Q: What surface does the binder cover on this target, 7,8-dihydroneopterin aldolase from Actinomycetota?

A: The site runs along a target strand, taking in the loop before it and a neighbouring helix. All structures and binding effects here are inferred by computation, not measured.

Q: The target sequence is: MEIRVEGLEIYAHHGATAEERATGGRYVLDVVLFVSACRAGETDALADTIDYGAVVGRVVEVVRGDSYRLLERLATVVAEDLLARFPVDRVWVRVAKPQPPLDAVVAAAAVTVELTRPLT

The starting minibinder is: SSEEKLEKLEELIEERAKRVKKEFGDDATIEVEFSDDNTVTITVTMNDDDGDEVIKLKIYYEFYLKDD

Folding the sequences together gives this model.
């Protein structure tokens, strides 16, 4: 079972420099939460507890709560929060940066992290 | 040129891998894998005191190659 949040635009303040963080930008996030068949089969109540709006709310709160210098750190913090807060065993998070530096020859456009809780 | 863009891409990837190693410290195992021209995977594996795997993180990068 999967919960998908795609194309989520959040205005937030991240980046390597103080100027970039002060300016802010529109970040696009895609998030996928995976529920293992084992956990879903244990109780029917667990299968129905993950709400799309709750997932969106947590993502927005985390992305706008603190400021991070690295996209990979931002994506990881989002993934860690979702893994801790929802009954899921794998989280996939893609963060796309709104604008590359004007003078860069090569720039990171997006970072995707996949965080998996080991089997117990 | 295409060669210049590839050199810059390699430099950026090396810098990112170095930063990931610094972020997660010496206790983490870091593996870097090139999947294709625009995809780089960094796998971070962390273990507890018993040697059990606690977390596995995969990081994928997408890059712009800006024209002149």
């Amino acid at each position: 079972m999967e919960i998908r949040v795609e194309g989520l635009e959040i205005y937030a303040h991240h980046g390597a420099t103080a100027e970039e963080r002060a300016t802010g930008g529109r970040y696009v996030l895609d998030v996928v939460l995976f529920v293992s068949a084992c956990r879903a089969g244990e109780t029917d109540a667990l299968a129905d507890t993950i709400d799309y709006g709750a997932v969106v709310g947590r993502v927005v709160e985390v992305v706008r709560g603190d400021s991070y210098r690295l996209l990979e750190r931002l994506a990881t913090v989002v993934a860690e929060d979702l893994l801790a807060r929802f009954p899921v065993d794998r989280v996939w998070v893609r963060v796309a940066k709104p604008q590359p530096p004007l003078d860069a020859v090569v720039a990171a456009a997006a970072v995707t992290v996949e965080l998996t809780r080991p089997l117990t | 040129s295409s060669e210049e863009k590839l050199e810059k891409l390699e430099e950026l990837i090396e810098e990112r891998a170095k930063r990931v190693k610094k972020e997660f410290g010496d206790d983490a195992t870091i593996e870097v894998e090139f999947s294709d021209d625009n995809t780089v995977t960094i796998t971070v594996t962390m273990n507890d005191d018993d040697g059990d795997e606690v977390i596995k993180l995969k990081i994928y990068y997408e890059f712009y190659l800006k024209d002149d």

Each variant changes the binder, building on the running best. What comes of valine in place of Lys56 and arginine in place of Lys58, both in its third strand?

A: Predicted binding is improved, and this becomes the running best. The starting design has no reliable placement, whereas Val56 and Arg58 form backbone hydrogen bonds with target Thr116 and Glu114, respectively, as paired strands do. Valine suits strands and arginine complements glutamate, but their contributions cannot be separated.

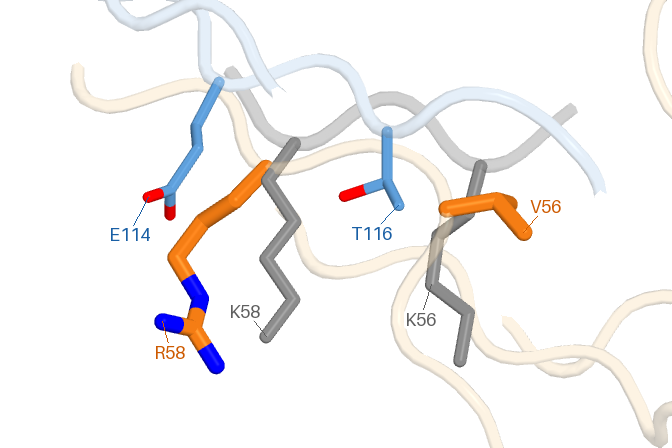
Valine in place of Lys56 and arginine in place of Lys58 near target Glu114 and Thr116, with old side chains gray, new ones orange and target residues blue. Only one of the repeated predictions is pictured each time, with dashes for its possible hydrogen bonds; the description keeps to bonds found in a majority of the models.

Q: What about proline in place of Arg16, in the first helix, with glycine in place of Glu62, in the third strand?

A: Predicted affinity falls sharply, so both are dropped. Arg16 had rested against target Leu70 and formed a salt bridge with Glu72. Glu62 had a salt bridge to target Arg94 and backbone bonds to Ala109 and Ala110. Now the binder has no dependable position. Proline disrupts helices and glycine loosens strands, so either could be responsible.

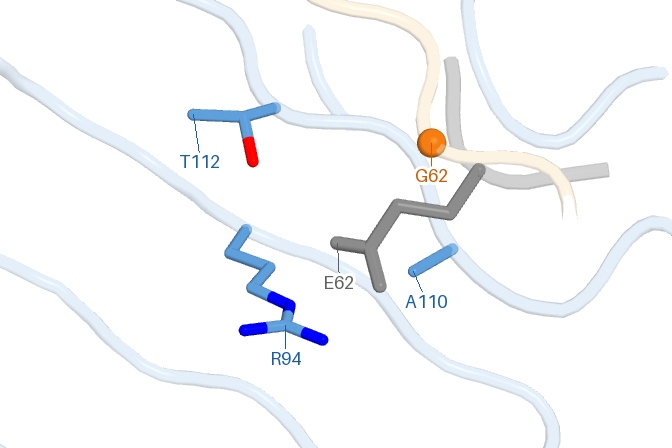
Glycine in place of Glu62, with target Arg94, Ala110 and Thr112.

Q: And methionine in place of Leu57, in the third strand?

A: Predicted binding is essentially unchanged, and leucine stays. Leucine lies against target Leu115, while the longer methionine also reaches Thr76 and Val113, with no evident benefit.

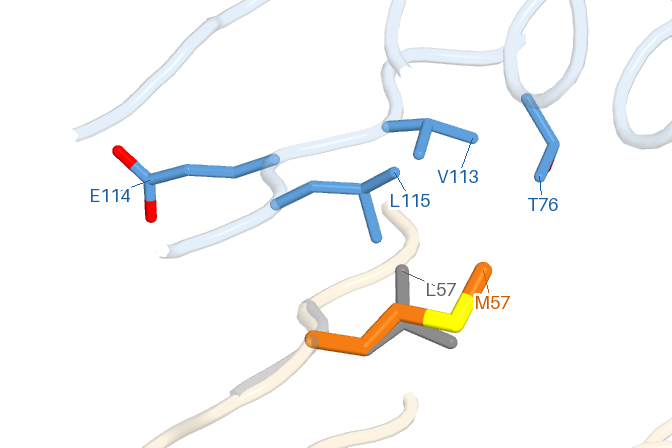
Methionine in place of Leu57, with target Thr76, Val113 and Leu115.

Q: How about leucine in place of Glu62 and aspartate in place of Leu65, further along that strand?

A: The pair is predicted to weaken binding and is discarded. The placement again becomes uncertain. Leucine cannot form a salt bridge with target Arg94, and aspartate puts a charge where Leu65 met the nonpolar target Val106. Either mismatch could matter.

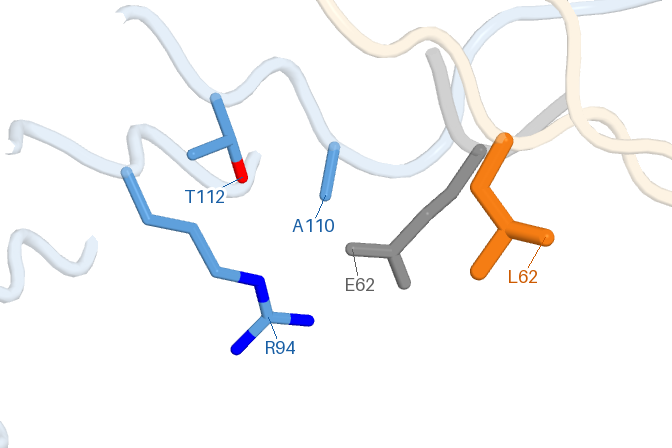
Leucine in place of Glu62, with target Arg94, Ala110 and Thr112.

Q: What does methionine in place of Glu62 do alone?

A: Predicted binding is reduced, so glutamate remains. This single change is enough to leave the binder without a reliable position. Methionine is long and flexible but uncharged, which suggests that the pairing with target Arg94 helps anchor the strand.

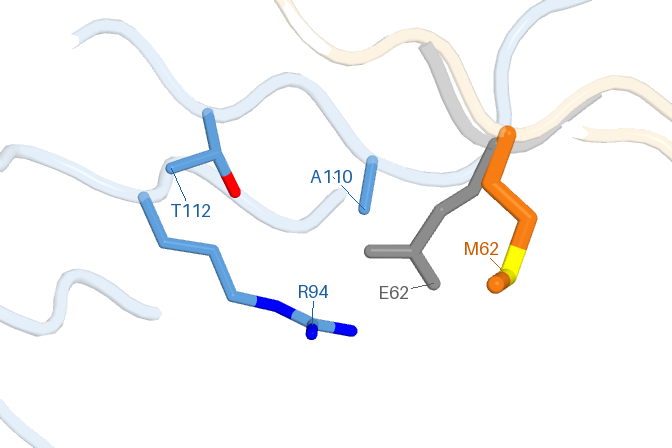
Methionine in place of Glu62, with target Arg94, Ala110 and Thr112.

Q: What about lysine in place of Glu23, in the first helix, with valine in place of Tyr64, in the third strand?

A: The modelled interface improves, and both are kept. Glu23 sat close to the like charge of target Glu80. Lysine makes a salt bridge there, although it also approaches the positive target Arg73. Val64 gives up tyrosine's contact with target Pro100 but retains the backbone bond to Ala107. Relief of repulsion is a plausible reason, though valine may also help.

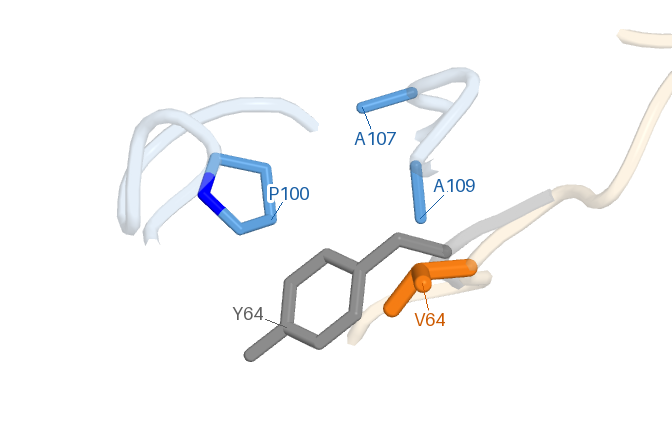
Valine in place of Tyr64, with target Pro100, Ala107 and Ala109.

Q: And histidine in place of Tyr60, in the same strand?

A: Predicted affinity rises, and histidine joins the running best. Both residues make a backbone bond with target Thr112, but only tyrosine also packs against it. The contacts do not explain the gain, though a smaller polar ring may suit this spot.

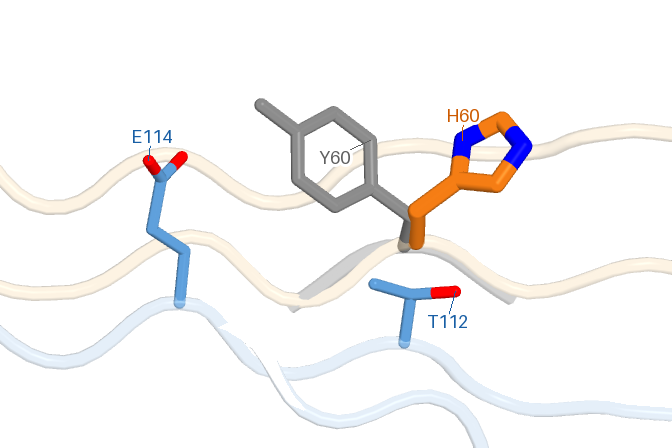
Histidine in place of Tyr60, with target Thr112 and Glu114.

Q: How does methionine in place of Leu57 fare in this background?

A: Here it is predicted to strengthen binding, and it is kept. Methionine touches only target Leu115, just as leucine does, so no new contact accounts for this. The same change was neutral earlier, so its value may depend on the rest of the binder.

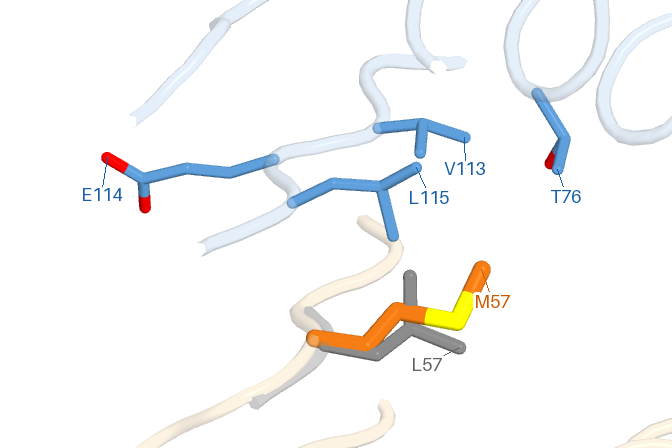
Methionine in place of Leu57, with target Thr76, Val113 and Leu115.

Q: What about asparagine in place of Asp52 and valine in place of Ile59, both in the third strand?

A: The modelled interface deteriorates, and neither is kept. Position 52 has no lasting target contact either way. Val59 still meets target Val113, and binder Lys66 gains a hydrogen bond to the backbone of target Leu102. The shorter valine may pack less fully, but that is not isolated.

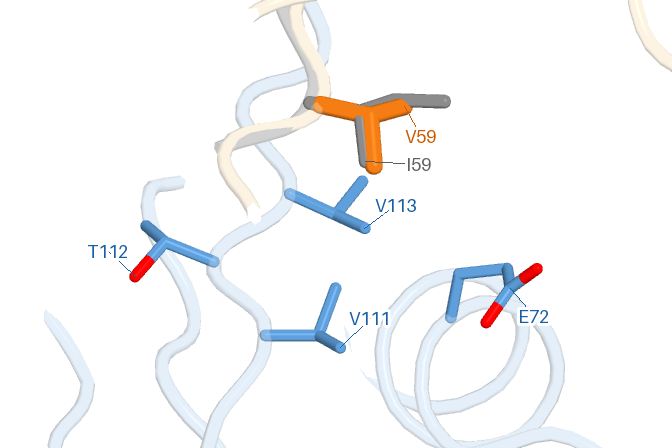
Valine in place of Ile59, with target Glu72, Val111 and Val113.

Q: And glutamate in place of Lys8, in the first helix?

A: Predicted affinity holds about level, so lysine stays. Glutamate settles against target Val105 and Val106, which lysine only grazes, while binder Lys66 loses contact with target Ala104. These valines offer no charged partner, which may be why reversing the charge matters little.

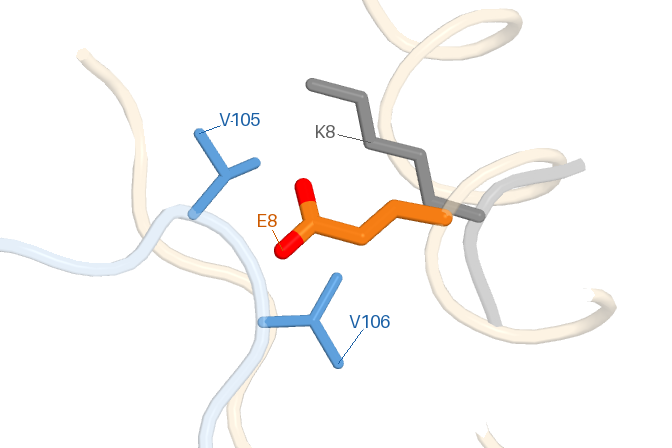
Glutamate in place of Lys8, with target Val105 and Val106.

Q: What follows from lysine in place of Glu7, in that helix, and asparagine in place of Lys66, in the loop after the third strand?

A: Predicted binding is improved, and both carry forward. Neither residue at position 7 holds a target contact. Lys66 lay against target Ala104 and Val105. Asn66 keeps the backbone bond to Val105, touches target Leu102 and hydrogen-bonds to the backbone of Pro101 and Ala104. A short amide suits a loop's exposed backbone, but the charge reversal at position 7 may contribute too.

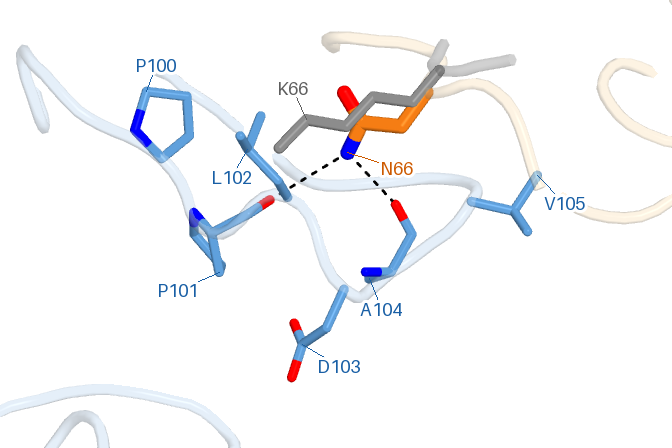
Asparagine in place of Lys66, with target Pro101, Leu102, Ala104 and Val105.

Q: How about isoleucine in place of Leu9, in the first helix, with valine in place of Ile59?

A: Predicted affinity falls, and the running best stands. Position 9 still meets target Val106, and position 59 target Val113. Binder Lys8 and Leu12 also gain contact with target Val106, and binder Val64 with target Pro100, so lost contacts are not the explanation. Isoleucine's weaker liking for helices or valine's smaller size might be.

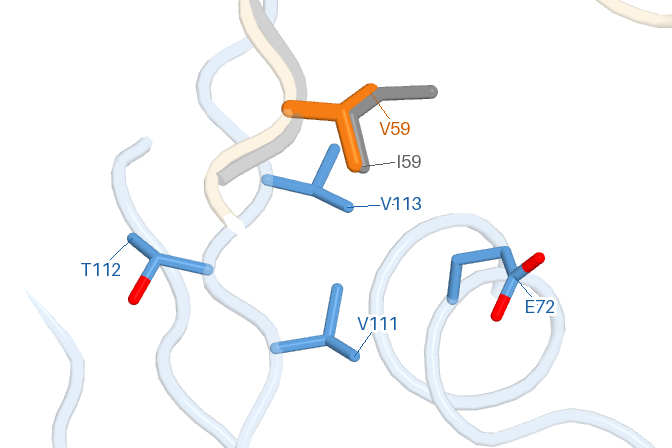
Valine in place of Ile59, with target Glu72, Val111 and Val113.

Q: And glutamine in place of Lys8, with tyrosine in place of Phe63 in the third strand?

A: Together they are predicted to weaken binding, so both are dropped. Position 8 still touches target Val105, and the ring at 63 still covers target Val106, Ala107 and Ala108. Tyrosine's hydroxyl may be unwelcome on this nonpolar patch, but the contacts do not settle which change matters.

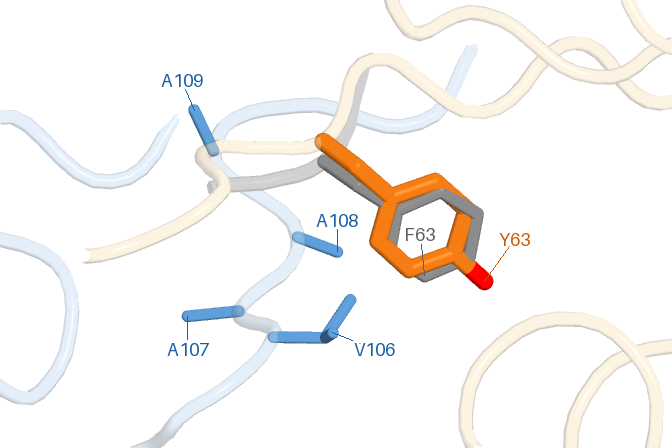
Tyrosine in place of Phe63, with target Val106, Ala107 and Ala108.

Q: What about glutamate in place of Lys8 and alanine in place of Lys18, both in the first helix?

A: Predicted binding is about the same, and neither is adopted. Glutamate rests against target Val105 as lysine does, and position 18 has no steady contact before or after. Position 8 again seems to tolerate either charge.

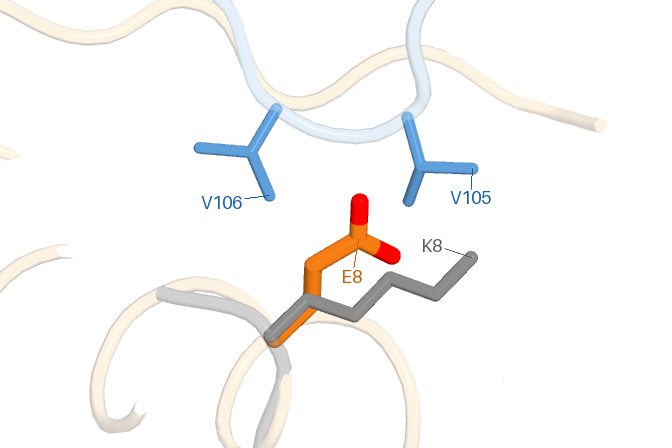
Glutamate in place of Lys8, with target Val105 and Val106.

Q: And isoleucine in place of Leu9 with lysine in place of Asn66?

A: The modelled interface deteriorates, so the pair is set aside. Ile9 still meets target Val106, which binder Lys5 and Lys8 now touch as Lys8 leaves target Val105. Lys66 bonds to the backbone of target Pro100, Pro101 and Val105, but lacks asparagine's bond to Ala104 and contact with Leu102. That fits a preference for asparagine, though Ile9 has now appeared in two unfavorable pairs.

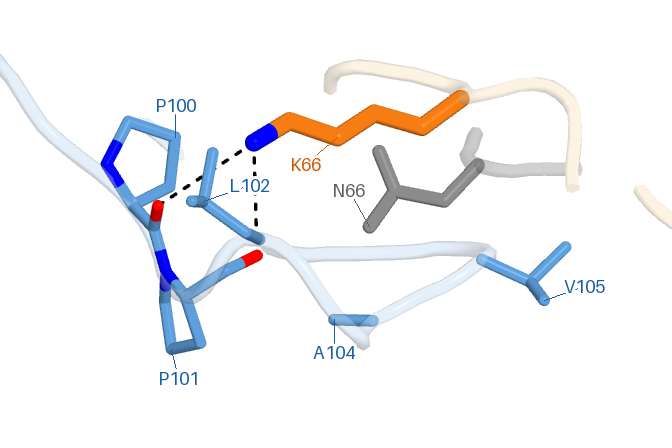
Lysine in place of Asn66, with target Pro100, Pro101, Leu102 and Ala104.

Q: What of leucine in place of Ile59 and glutamine in place of Glu62?

A: Predicted binding is reduced, and neither is kept. Leu59 still meets target Val113. Gln62 retains the backbone bonds, but the salt bridge to target Arg94 becomes a hydrogen bond. Binder Val54 and Asn66 gain packing against target Leu119 and Ala104, respectively. The lost charge fits the earlier results at position 62, although leucine's shape may also matter.

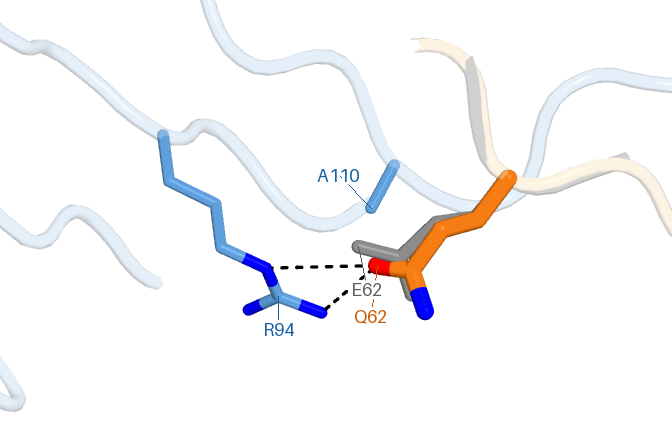
Glutamine in place of Glu62, with target Arg94 and Ala110.

Q: Which design is best overall?

A: The variant that introduces Lys7 and Asn66, which also carries Lys23, Val56, Met57, Arg58, His60 and Val64. Its predicted binding is far better than the starting design's, and its interface is modelled with confidence.

Its sequence is: SSEEKLKKLEELIEERAKRVKKKFGDDATIEVEFSDDNTVTITVTMNDDDGDEVIVMRIHYEFVLNDD

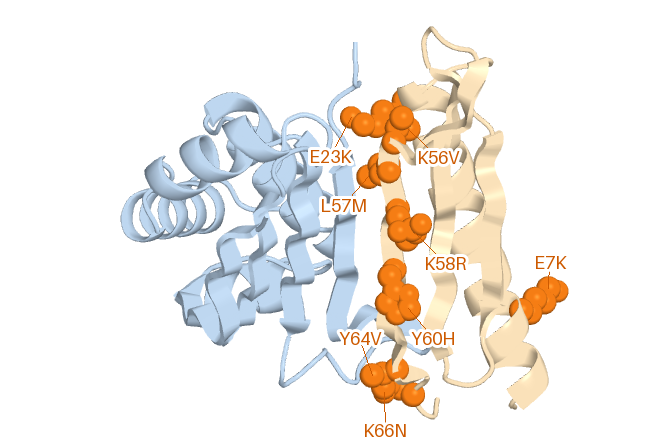
The final complex, with the target pale blue, the binder pale orange and side chains that differ from the start as orange spheres.

Q: What does this target want from a binder?

A: The predictions favor a strand paired along target Val105 to Thr116, with backbone bonds from binder positions 56, 58, 60, 62, 64 and 66. The clearest side-chain preference is binder Glu62 opposite target Arg94. The best design also has salt bridges from binder Arg16, Lys23 and Arg58 to target Glu72, Glu80 and Glu114, respectively.

Its nonpolar contacts come from binder Met57 on target Leu115, Ile59 on target Val113, and Leu9, Phe63 and Leu65 around target Val106. Binder Tyr61 hydrogen-bonds to target Glu72, and Asn66 engages the target loop. Histidine is favored over tyrosine at position 60.

The predictions argue against removing the negative charge at position 62. On the weaker evidence of paired changes, they also disfavor proline at 16, aspartate at 65, tyrosine at 63, isoleucine at 9, and valine or leucine at 59.